Substitutions in an antibody Fv against eukaryotic translation initiation factor 4 gamma 3-like

The target was eukaryotic translation initiation factor 4 gamma 3-like, from Euteleostomi.

Target sequence: MADSSSFRVDTAVIKQRVPILLKYLDSDTEKELQALYALQASIVKLDQPPNLLRMFFDCLYDEEVISEDAFYKWESSKDPAEQNGKGVALKSVTAFFTWLREAEEESEDN

Starting Fv, numbered sequentially along each chain: VH: EVQLVESGGGLVQPGGSLRLSCAASGFTVSDFEMHWVRQAPGKGLEWVASIDLVDDSISYADSVKGRFTISADTSKNTAYLQMNSLRAEDTAVYYCARYVMLALQYWGQGTLVTVSS VL: DIQMTQSPSSLSASVGDRVTITCRASQSVDDFLAWYQQKPGKAPKLLIYSADKLQSGVPSRFSGSRSGTDFTLTISSLQPEDFATYYCQQNYSTPWTFGQGTKVEIK

Co-folded model of the target and the binder:
Amino acid sequence: MADSSSFRVDTAVIKQRVPILLKYLDSDTEKELQALYALQASIVKLDQPPNLLRMFFDCLYDEEVISEDAFYKWESSKDPAEQNGKGVALKSVTAFFTWLREAEEESEDN
Amino acid sequence: EVQLVESGGGLVQPGGSLRLSCAASGFTVSDFEMHWVRQAPGKGLEWVASIDLVDDSISYADSVKGRFTISADTSKNTAYLQMNSLRAEDTAVYYCARYVMLALQYWGQGTLVTVSS
Amino acid sequence: DIQMTQSPSSLSASVGDRVTITCRASQSVDDFLAWYQQKPGKAPKLLIYSADKLQSGVPSRFSGSRSGTDFTLTISSLQPEDFATYYCQQNYSTPWTFGQGTKVEIK
Repeated sequence: MADSSSFRVDTAVIKQRVPILLKYLDSDTEKELQALYALQASIVKLDQPPNLLRMFFDCLYDEEVISEDAFYKWESSKDPAEQNGKGVALKSVTAFFTWLREAEEESEDN
Repeated sequence: EVQLVESGGGLVQPGGSLRLSCAASGFTVSDFEMHWVRQAPGKGLEWVASIDLVDDSISYADSVKGRFTISADTSKNTAYLQMNSLRAEDTAVYYCARYVMLALQYWGQGTLVTVSS
Repeated sequence: DIQMTQSPSSLSASVGDRVTITCRASQSVDDFLAWYQQKPGKAPKLLIYSADKLQSGVPSRFSGSRSGTDFTLTISSLQPEDFATYYCQQNYSTPWTFGQGTKVEIK
């Protein structure tokens, strides 16, 4: 990849699909976790563009498609079947998780 | 607590140089995009430069390309803006900001740069 | 470069008024638009990100909306602490660009 800044998530497409995603996931943390693993595997197939996973995480959180619990479970998971590309993926979303923890602290202070 | 503290501003003659520092606390600079935004006295905001150490990307506004260099020192948790060949129109308050969730979420207090004879 | 045109450039309003500020992008920026508040002598403060998402800690009287390339910041009931200049900013493509600002003054 010569120019990683050229990748962008199309938020309109994600927003259009939110009702179907919410119906399929049914607010089930385990299904949400499986969706994150599928996204991880998809990013590996694209040769892991540096910011793509974080952009998906940002959007999936903002549209409330994936719960905080599912994001944290994905972060801490040691499932040997799902470790392909996990190291690079974790580095790419460090800012997302740092922000997520900060947002919880700010909410508690209010 | 997330804090950003700019320093290094001052009075400089046209053609001169300054280096601005943005010392960060409460987070690790290399995990985020760091940005510089400036505001000329009585004017609006102008984006200047960005650095993201995760993907090694750097971008500049056309008005500063070739004259300004953004960098970071992870051991000091500090971002920098090296400003060379300064012009009167570079006179502004310079803010550093952390970018996350598609916005400049946290800003420092700013440091004033005055370019004048 | 994407130009962001704000209107009005200034307005006067009373406490309790509904205030609306608009921002037009010269081309599509998707939802990559933020709104900032800046008080005299202070750094800007993030209010809205992704066109309509409220930043943590920002009062619910602030809201954002989008219609195509037109974006709106609304203050449903203006408070004395809302005197400030408001800026929109696109972060769809570099260079990031700001609107020229809208100054809100109390009558």

All structures and binding effects here are model predictions, and experiments might show something different.

In the first step, the binder bearing heavy D31I (CDR-H1), heavy M101E (CDR-H3) and light N91E (CDR-L3) was predicted to underperform the starting design, which remained the current lead. The substitutions removed one acidic side chain and added two. Neither design had a reliable pose on the target, so no contact or single substitution could be blamed.

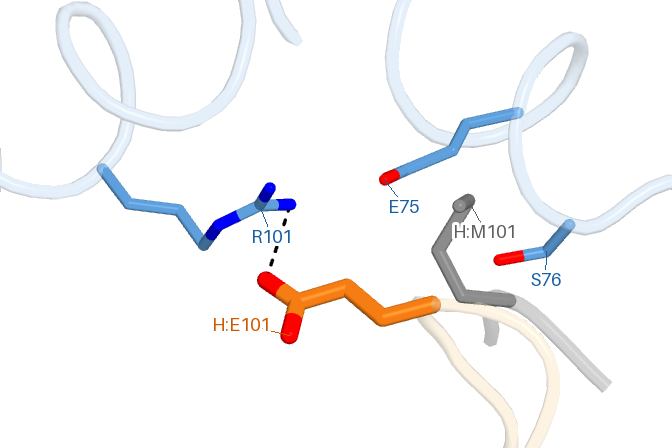
Heavy M101E near target Glu75, Ser76 and Arg101, with the old binder laid onto the new pose, the old side chain gray, the new one orange and target residues blue. Throughout, dashed lines are the polar contacts of just the one model drawn; only those that persist from model to model count as bonds in the text.

With heavy M101I made alone in the second step, the current lead was predicted to remain the better binder. Isoleucine kept this CDR-H3 position hydrophobic but replaced a flexible side chain with a branched one. The pose stayed uncertain, leaving the decline unexplained.

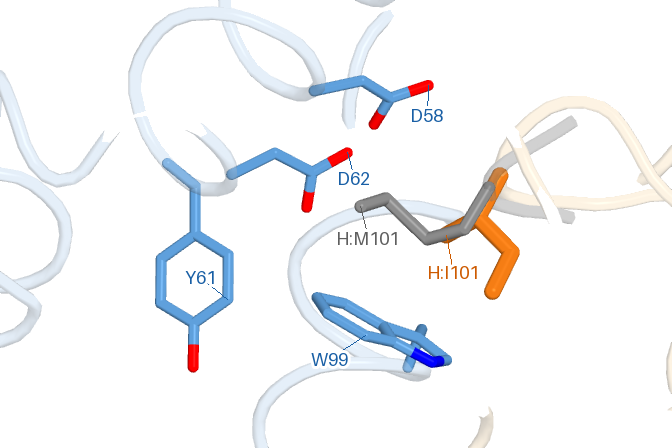
Heavy M101I with target Asp58, Tyr61, Asp62 and Trp99.

Predicted binding went down with heavy R98W in the third step. A positive charge at the base of CDR-H3 gave way to a bulky aromatic ring, but without a dependable pose for either design, no lost interaction could be identified.

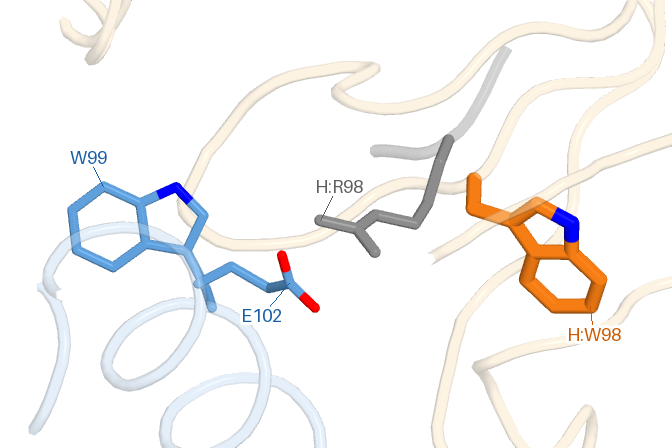
Heavy R98W with target Trp99 and Glu102.

As a result of light D30E, D31S and K53Y in the fourth step, predicted affinity was lost. These lengthened one acidic side chain in CDR-L1, removed its neighbor's charge and replaced a CDR-L2 lysine with an aromatic residue. The placement remained unresolved, and their effects could not be separated.

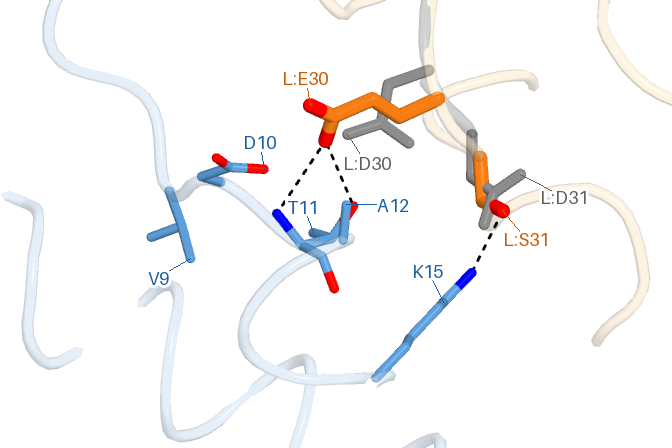
Light D30E and D31S with target Val9, Asp10, Thr11, Ala12 and Lys15.

In the fifth step, light Y92L was predicted to weaken binding. Leucine removed an aromatic ring and its hydroxyl from CDR-L3. Again there were no trustworthy contacts to compare, and the starting design was retained.

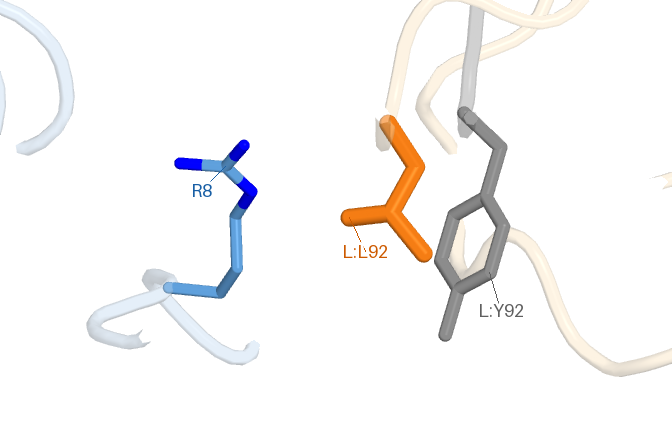
Light Y92L with target Arg8.

With the current lead as the baseline, heavy D55S raised predicted affinity in the sixth step and was carried forward. The Fv now adopted a confident pose, in which Ser55 of CDR-H2 packed against Pro50 in a target loop. Proline offers a carboxylate no charge partner or hydrogen-bond donor, so a small neutral residue was probably easier to accommodate there.

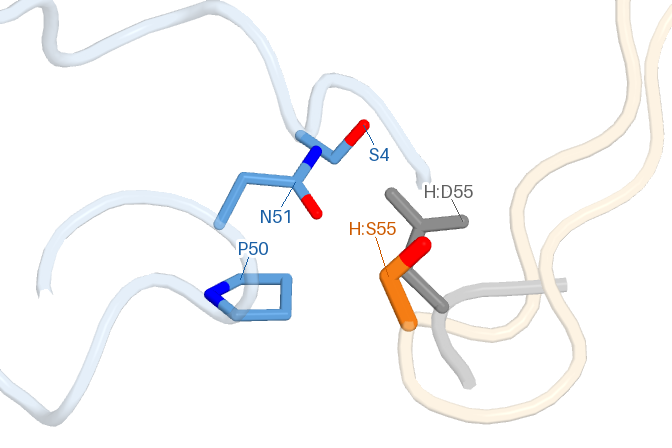
Heavy D55S with target Ser4, Pro50 and Asn51.

In the seventh step, the binder bearing heavy S57F underperformed the current lead in the predictions. Neither serine nor phenylalanine at this CDR-H2 position held a steady contact with the target. Elsewhere, heavy Met101 lost its packing against target Phe96, so the larger ring may have acted indirectly.

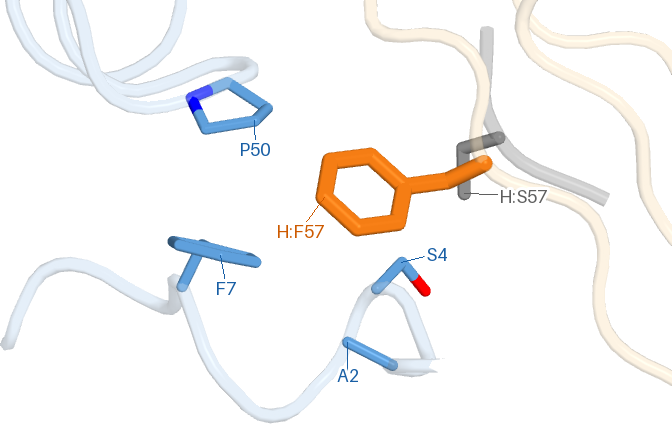
Heavy S57F with target Ala2, Ser4, Phe7 and Pro50.

Once heavy F32Y was introduced in the eighth step, the current lead was by far the better predicted binder. Phe32 of CDR-H1 had packed against Ala95 and Thr98 on a target helix, whereas the tyrosine variant had no reliable pose. The added hydroxyl may have been too bulky or too polar for a close, largely nonpolar contact.

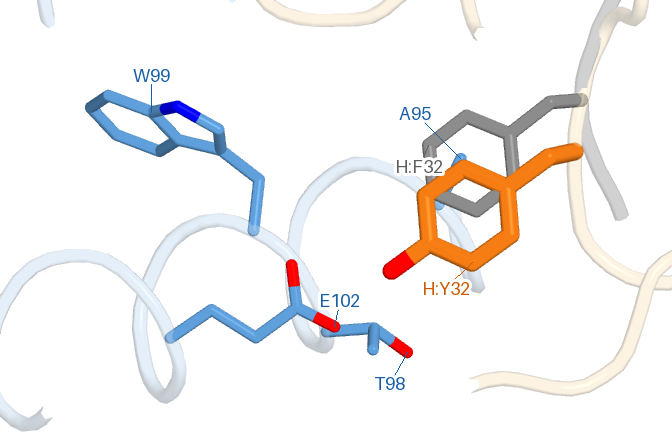
Heavy F32Y with target Ala95, Thr98, Trp99 and Glu102.

In the ninth step, modelled binding fell with light S50D. Ser50 of CDR-L2 had only grazed target Lys15. An aspartate might have paired with that lysine, but the pose became uncertain instead. Repulsion from acidic residues nearby on the target was one possible cause.

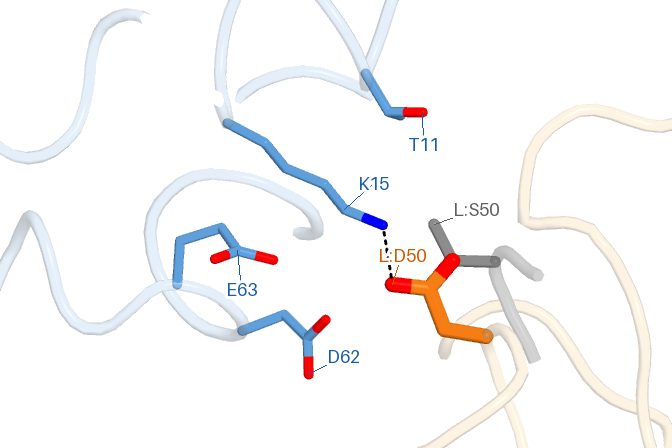
Light S50D with target Thr11, Lys15, Asp62 and Glu63.

Heavy Q105Y, in the tenth step, resulted in a loss of predicted affinity. Gln105 of CDR-H3 had formed a hydrogen bond with target Trp99, and with tyrosine the Fv could no longer be placed confidently. The rigid ring may have fitted less well beside the tryptophan than a flexible side chain did.

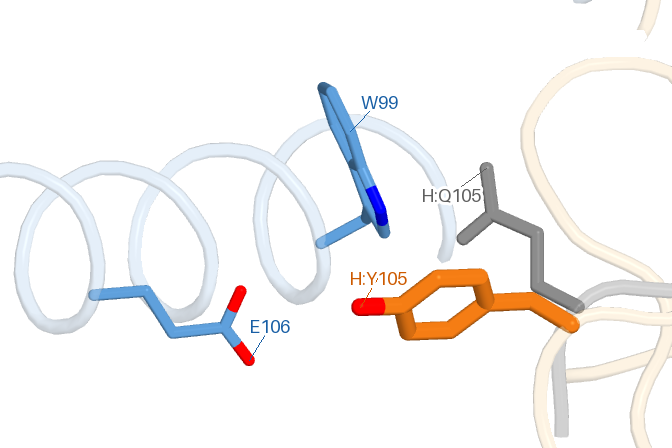
Heavy Q105Y with target Trp99 and Glu106.

In the eleventh step, heavy F27Y with light S50G and Y92D was predicted to weaken binding. Heavy Phe27 (CDR-H1) and light Ser50 had made only marginal contact with target Glu102 and Lys15, respectively. Light Tyr92 had packed against target Arg8 and hydrogen-bonded to it through the binder's backbone. The variant had no dependable pose. Losing the ring against Arg8 was a plausible cause, although this step did not isolate it.

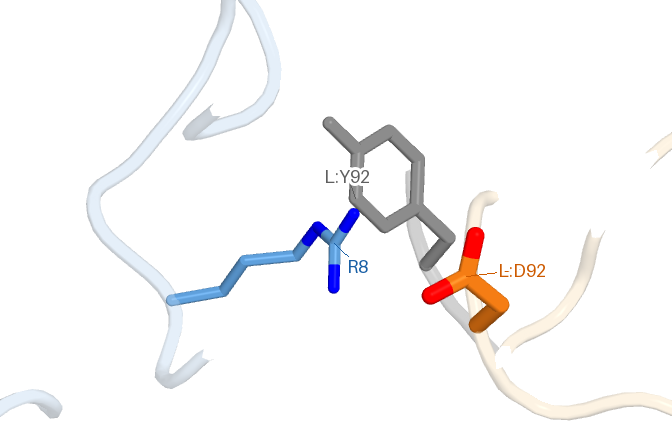
Light Y92D with target Arg8.

Relative to the current lead, heavy M101H raised predicted affinity greatly in the twelfth step and was kept. Met101 had packed against target Asp58, Phe96 and Trp99. His101 gave up Phe96 but still packed against Asp58 and Trp99, added packing against Asp62, and hydrogen-bonded to both aspartates. Heavy Leu102 also came to rest against Asp58.

This helical surface placed carboxylates beside an aromatic ring. Histidine probably suited it because a compact imidazole can both pack and donate hydrogen bonds, whereas methionine and the earlier isoleucine could offer little beyond packing.

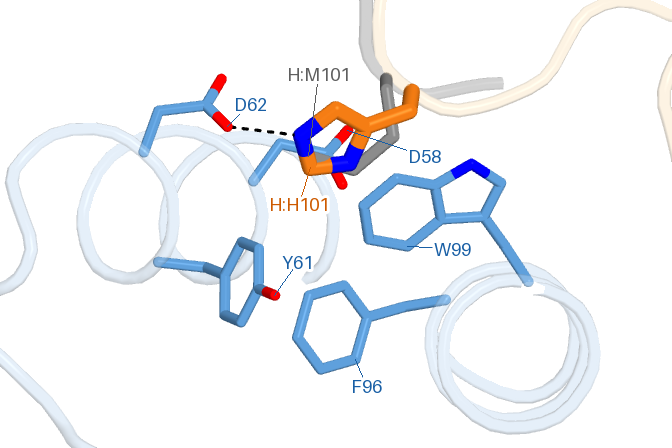
Heavy M101H with target Asp58, Tyr61, Asp62, Phe96 and Trp99.

The thirteenth step revisited heavy S57F, and the binder bearing it was predicted to perform much like the current lead. Ser57 had brushed target Met1, and Phe57 made no lasting contact. The earlier penalty did not recur in the His101 background, but the ring brought no benefit and serine was retained.

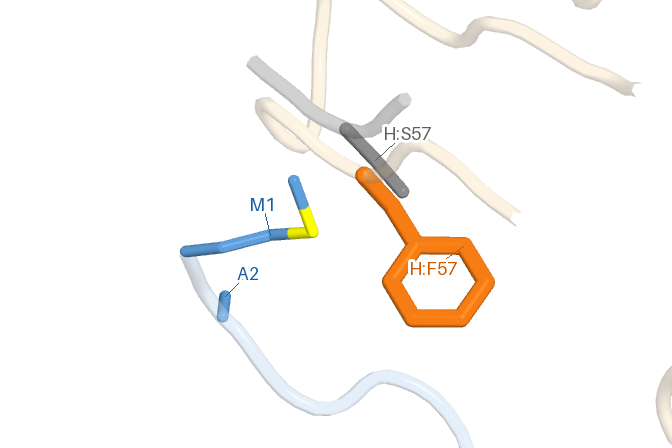
Heavy S57F with target Met1 and Ala2.

When heavy D52E and S57E were combined with light P95S in the fourteenth step, the current lead remained the better predicted binder. In CDR-H2, Asp52 had only skimmed target Asn51 and Arg54, whereas the longer Glu52 hydrogen-bonded to Asn51 and formed a salt bridge with Arg54. Glu57 traded serine's faint contact with target Met1 for packing against Pro50 and a hydrogen bond to Asn51. Heavy Val54 gained packing against target Lys91, while light position 95 in CDR-L3 had no steady contact before or after.

These gains did not explain the decline. The cost of partly burying carboxylates, or of losing a proline that stiffened CDR-L3, may have outweighed them.

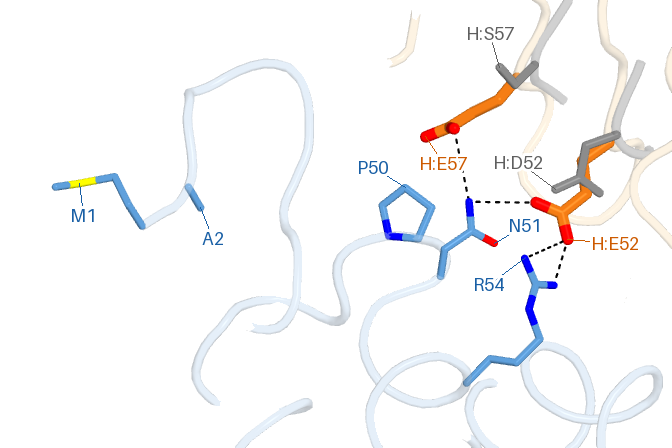
Heavy S57E and D52E with target Met1, Ala2, Pro50, Asn51 and Arg54.

In the fifteenth step, predicted binding went up with heavy L53Q, Q105R and Y106L, and all three were carried forward. In CDR-H3, Arg105 packed against target Trp99 in place of the glutamine's hydrogen bond, and Leu106 gave up the tyrosine's slight contact with target Glu102. Position 53 in CDR-H2 had no steady target contact in either form, and light Asp52 lost a salt bridge with target Lys15. Arginine is flexible and positively charged, which may have suited the tryptophan ring better than tyrosine had, but the gain could be assigned only to the group.

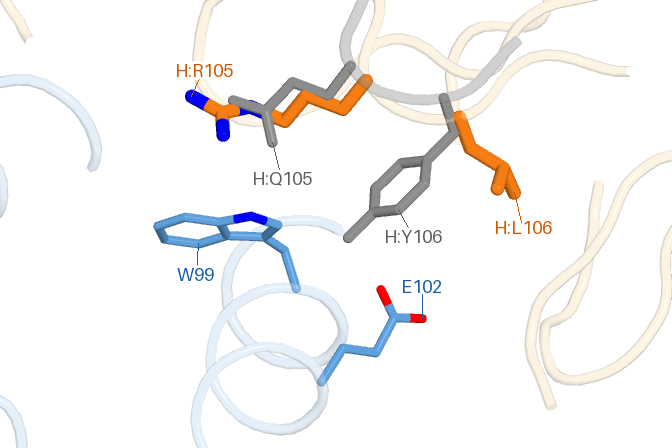
Heavy Q105R and Y106L with target Trp99 and Glu102.

As a result of heavy D52Y in the sixteenth step, predicted affinity was neither clearly gained nor lost. Where Asp52 had lightly touched target Asn51 and Arg54, Tyr52 packed against Arg54 and hydrogen-bonded to the backbone of target Ser92. Heavy Glu33 also gained packing against Arg54, as did light Asp30 against target Thr11. Losing a negative charge near the arginine may have offset these contacts, and the substitution was not adopted.

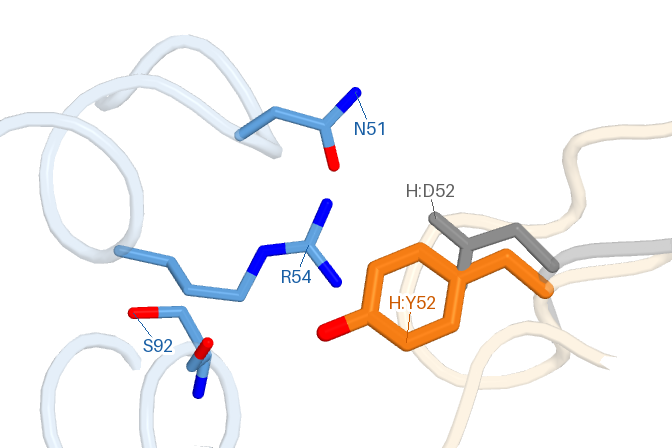
Heavy D52Y with target Asn51, Arg54 and Ser92.

In the seventeenth step, heavy H101Y was predicted to weaken binding sharply. Tyr101 preserved the histidine's packing against target Asp58, Asp62 and Trp99, added Tyr61, and hydrogen-bonded to the side chain and backbone of Asp62, but lost the hydrogen bond to Asp58. New contacts formed between heavy Asp52 and target Asn51, and from heavy Leu102 and light Ser50 to Asp62. However, light Tyr49 lost its packing and hydrogen bond with Asp62, and light Lys53 lost its salt bridge with target Glu63. The larger ring appeared to unsettle the light chain's hold on this acidic patch, and histidine was retained.

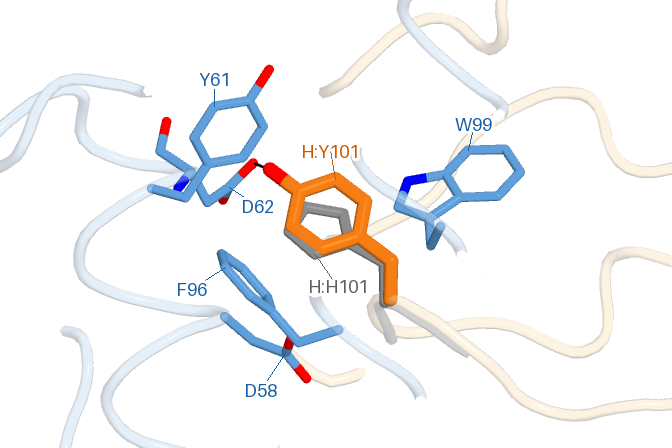
Heavy H101Y with target Asp58, Tyr61, Asp62, Phe96 and Trp99.

The best design overall came from the fifteenth step and carried heavy L53Q, D55S, M101H, Q105R and Y106L, with the light chain unchanged. It had a confident modelled interface and was predicted to bind far better than the starting design.

Final sequence: VH: EVQLVESGGGLVQPGGSLRLSCAASGFTVSDFEMHWVRQAPGKGLEWVASIDQVSDSISYADSVKGRFTISADTSKNTAYLQMNSLRAEDTAVYYCARYVHLALRLWGQGTLVTVSS VL: DIQMTQSPSSLSASVGDRVTITCRASQSVDDFLAWYQQKPGKAPKLLIYSADKLQSGVPSRFSGSRSGTDFTLTISSLQPEDFATYYCQQNYSTPWTFGQGTKVEIK

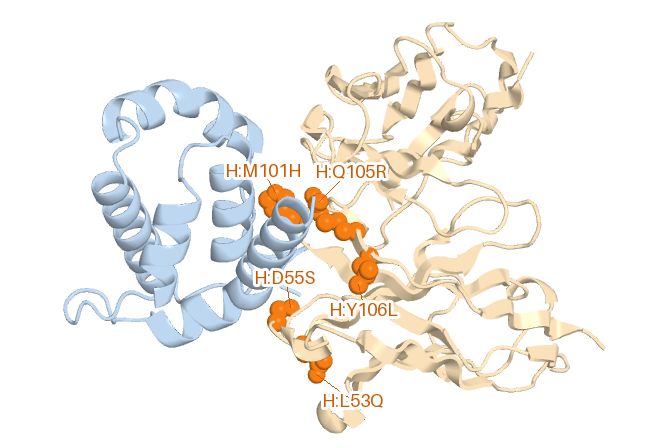
The whole final complex, with the target pale blue, the binder pale orange and side chains that differ from the start shown as orange spheres.

The predictions favored a compact, hydrogen-bonding ring at heavy position 101, where histidine engaged target Asp58, Asp62 and Trp99. They also favored a small neutral residue at heavy 55 against target Pro50, and phenylalanine at heavy 32 against target Ala95 and Thr98. Heavy Val100 added nonpolar packing against Ala95 and Trp99. Arginine at heavy 105 lay against Trp99 as well, though it was tested only in combination.

Complementary charges surrounded this core, pairing heavy Arg98 with target Glu102, heavy Glu33 with target Arg54, light Asp31 with target Lys15, and light Lys53 with target Glu63. Tyrosines at light 49 and 92 held target Asp62 and Arg8, respectively. Light Asp30 and Asp31 hydrogen-bonded to target Thr11, although Asp30 also sat near the like charge of target Asp10.

The predictions disfavored tyrosine at heavy 32 and 101 most strongly. They also argued against isoleucine at heavy 101, tryptophan at heavy 98, tyrosine at heavy 105, aspartate at light 50 and leucine at light 92. Longer or bulkier side chains at heavy 52 and 57 brought no predicted gain in the designs tested, even when they added contacts.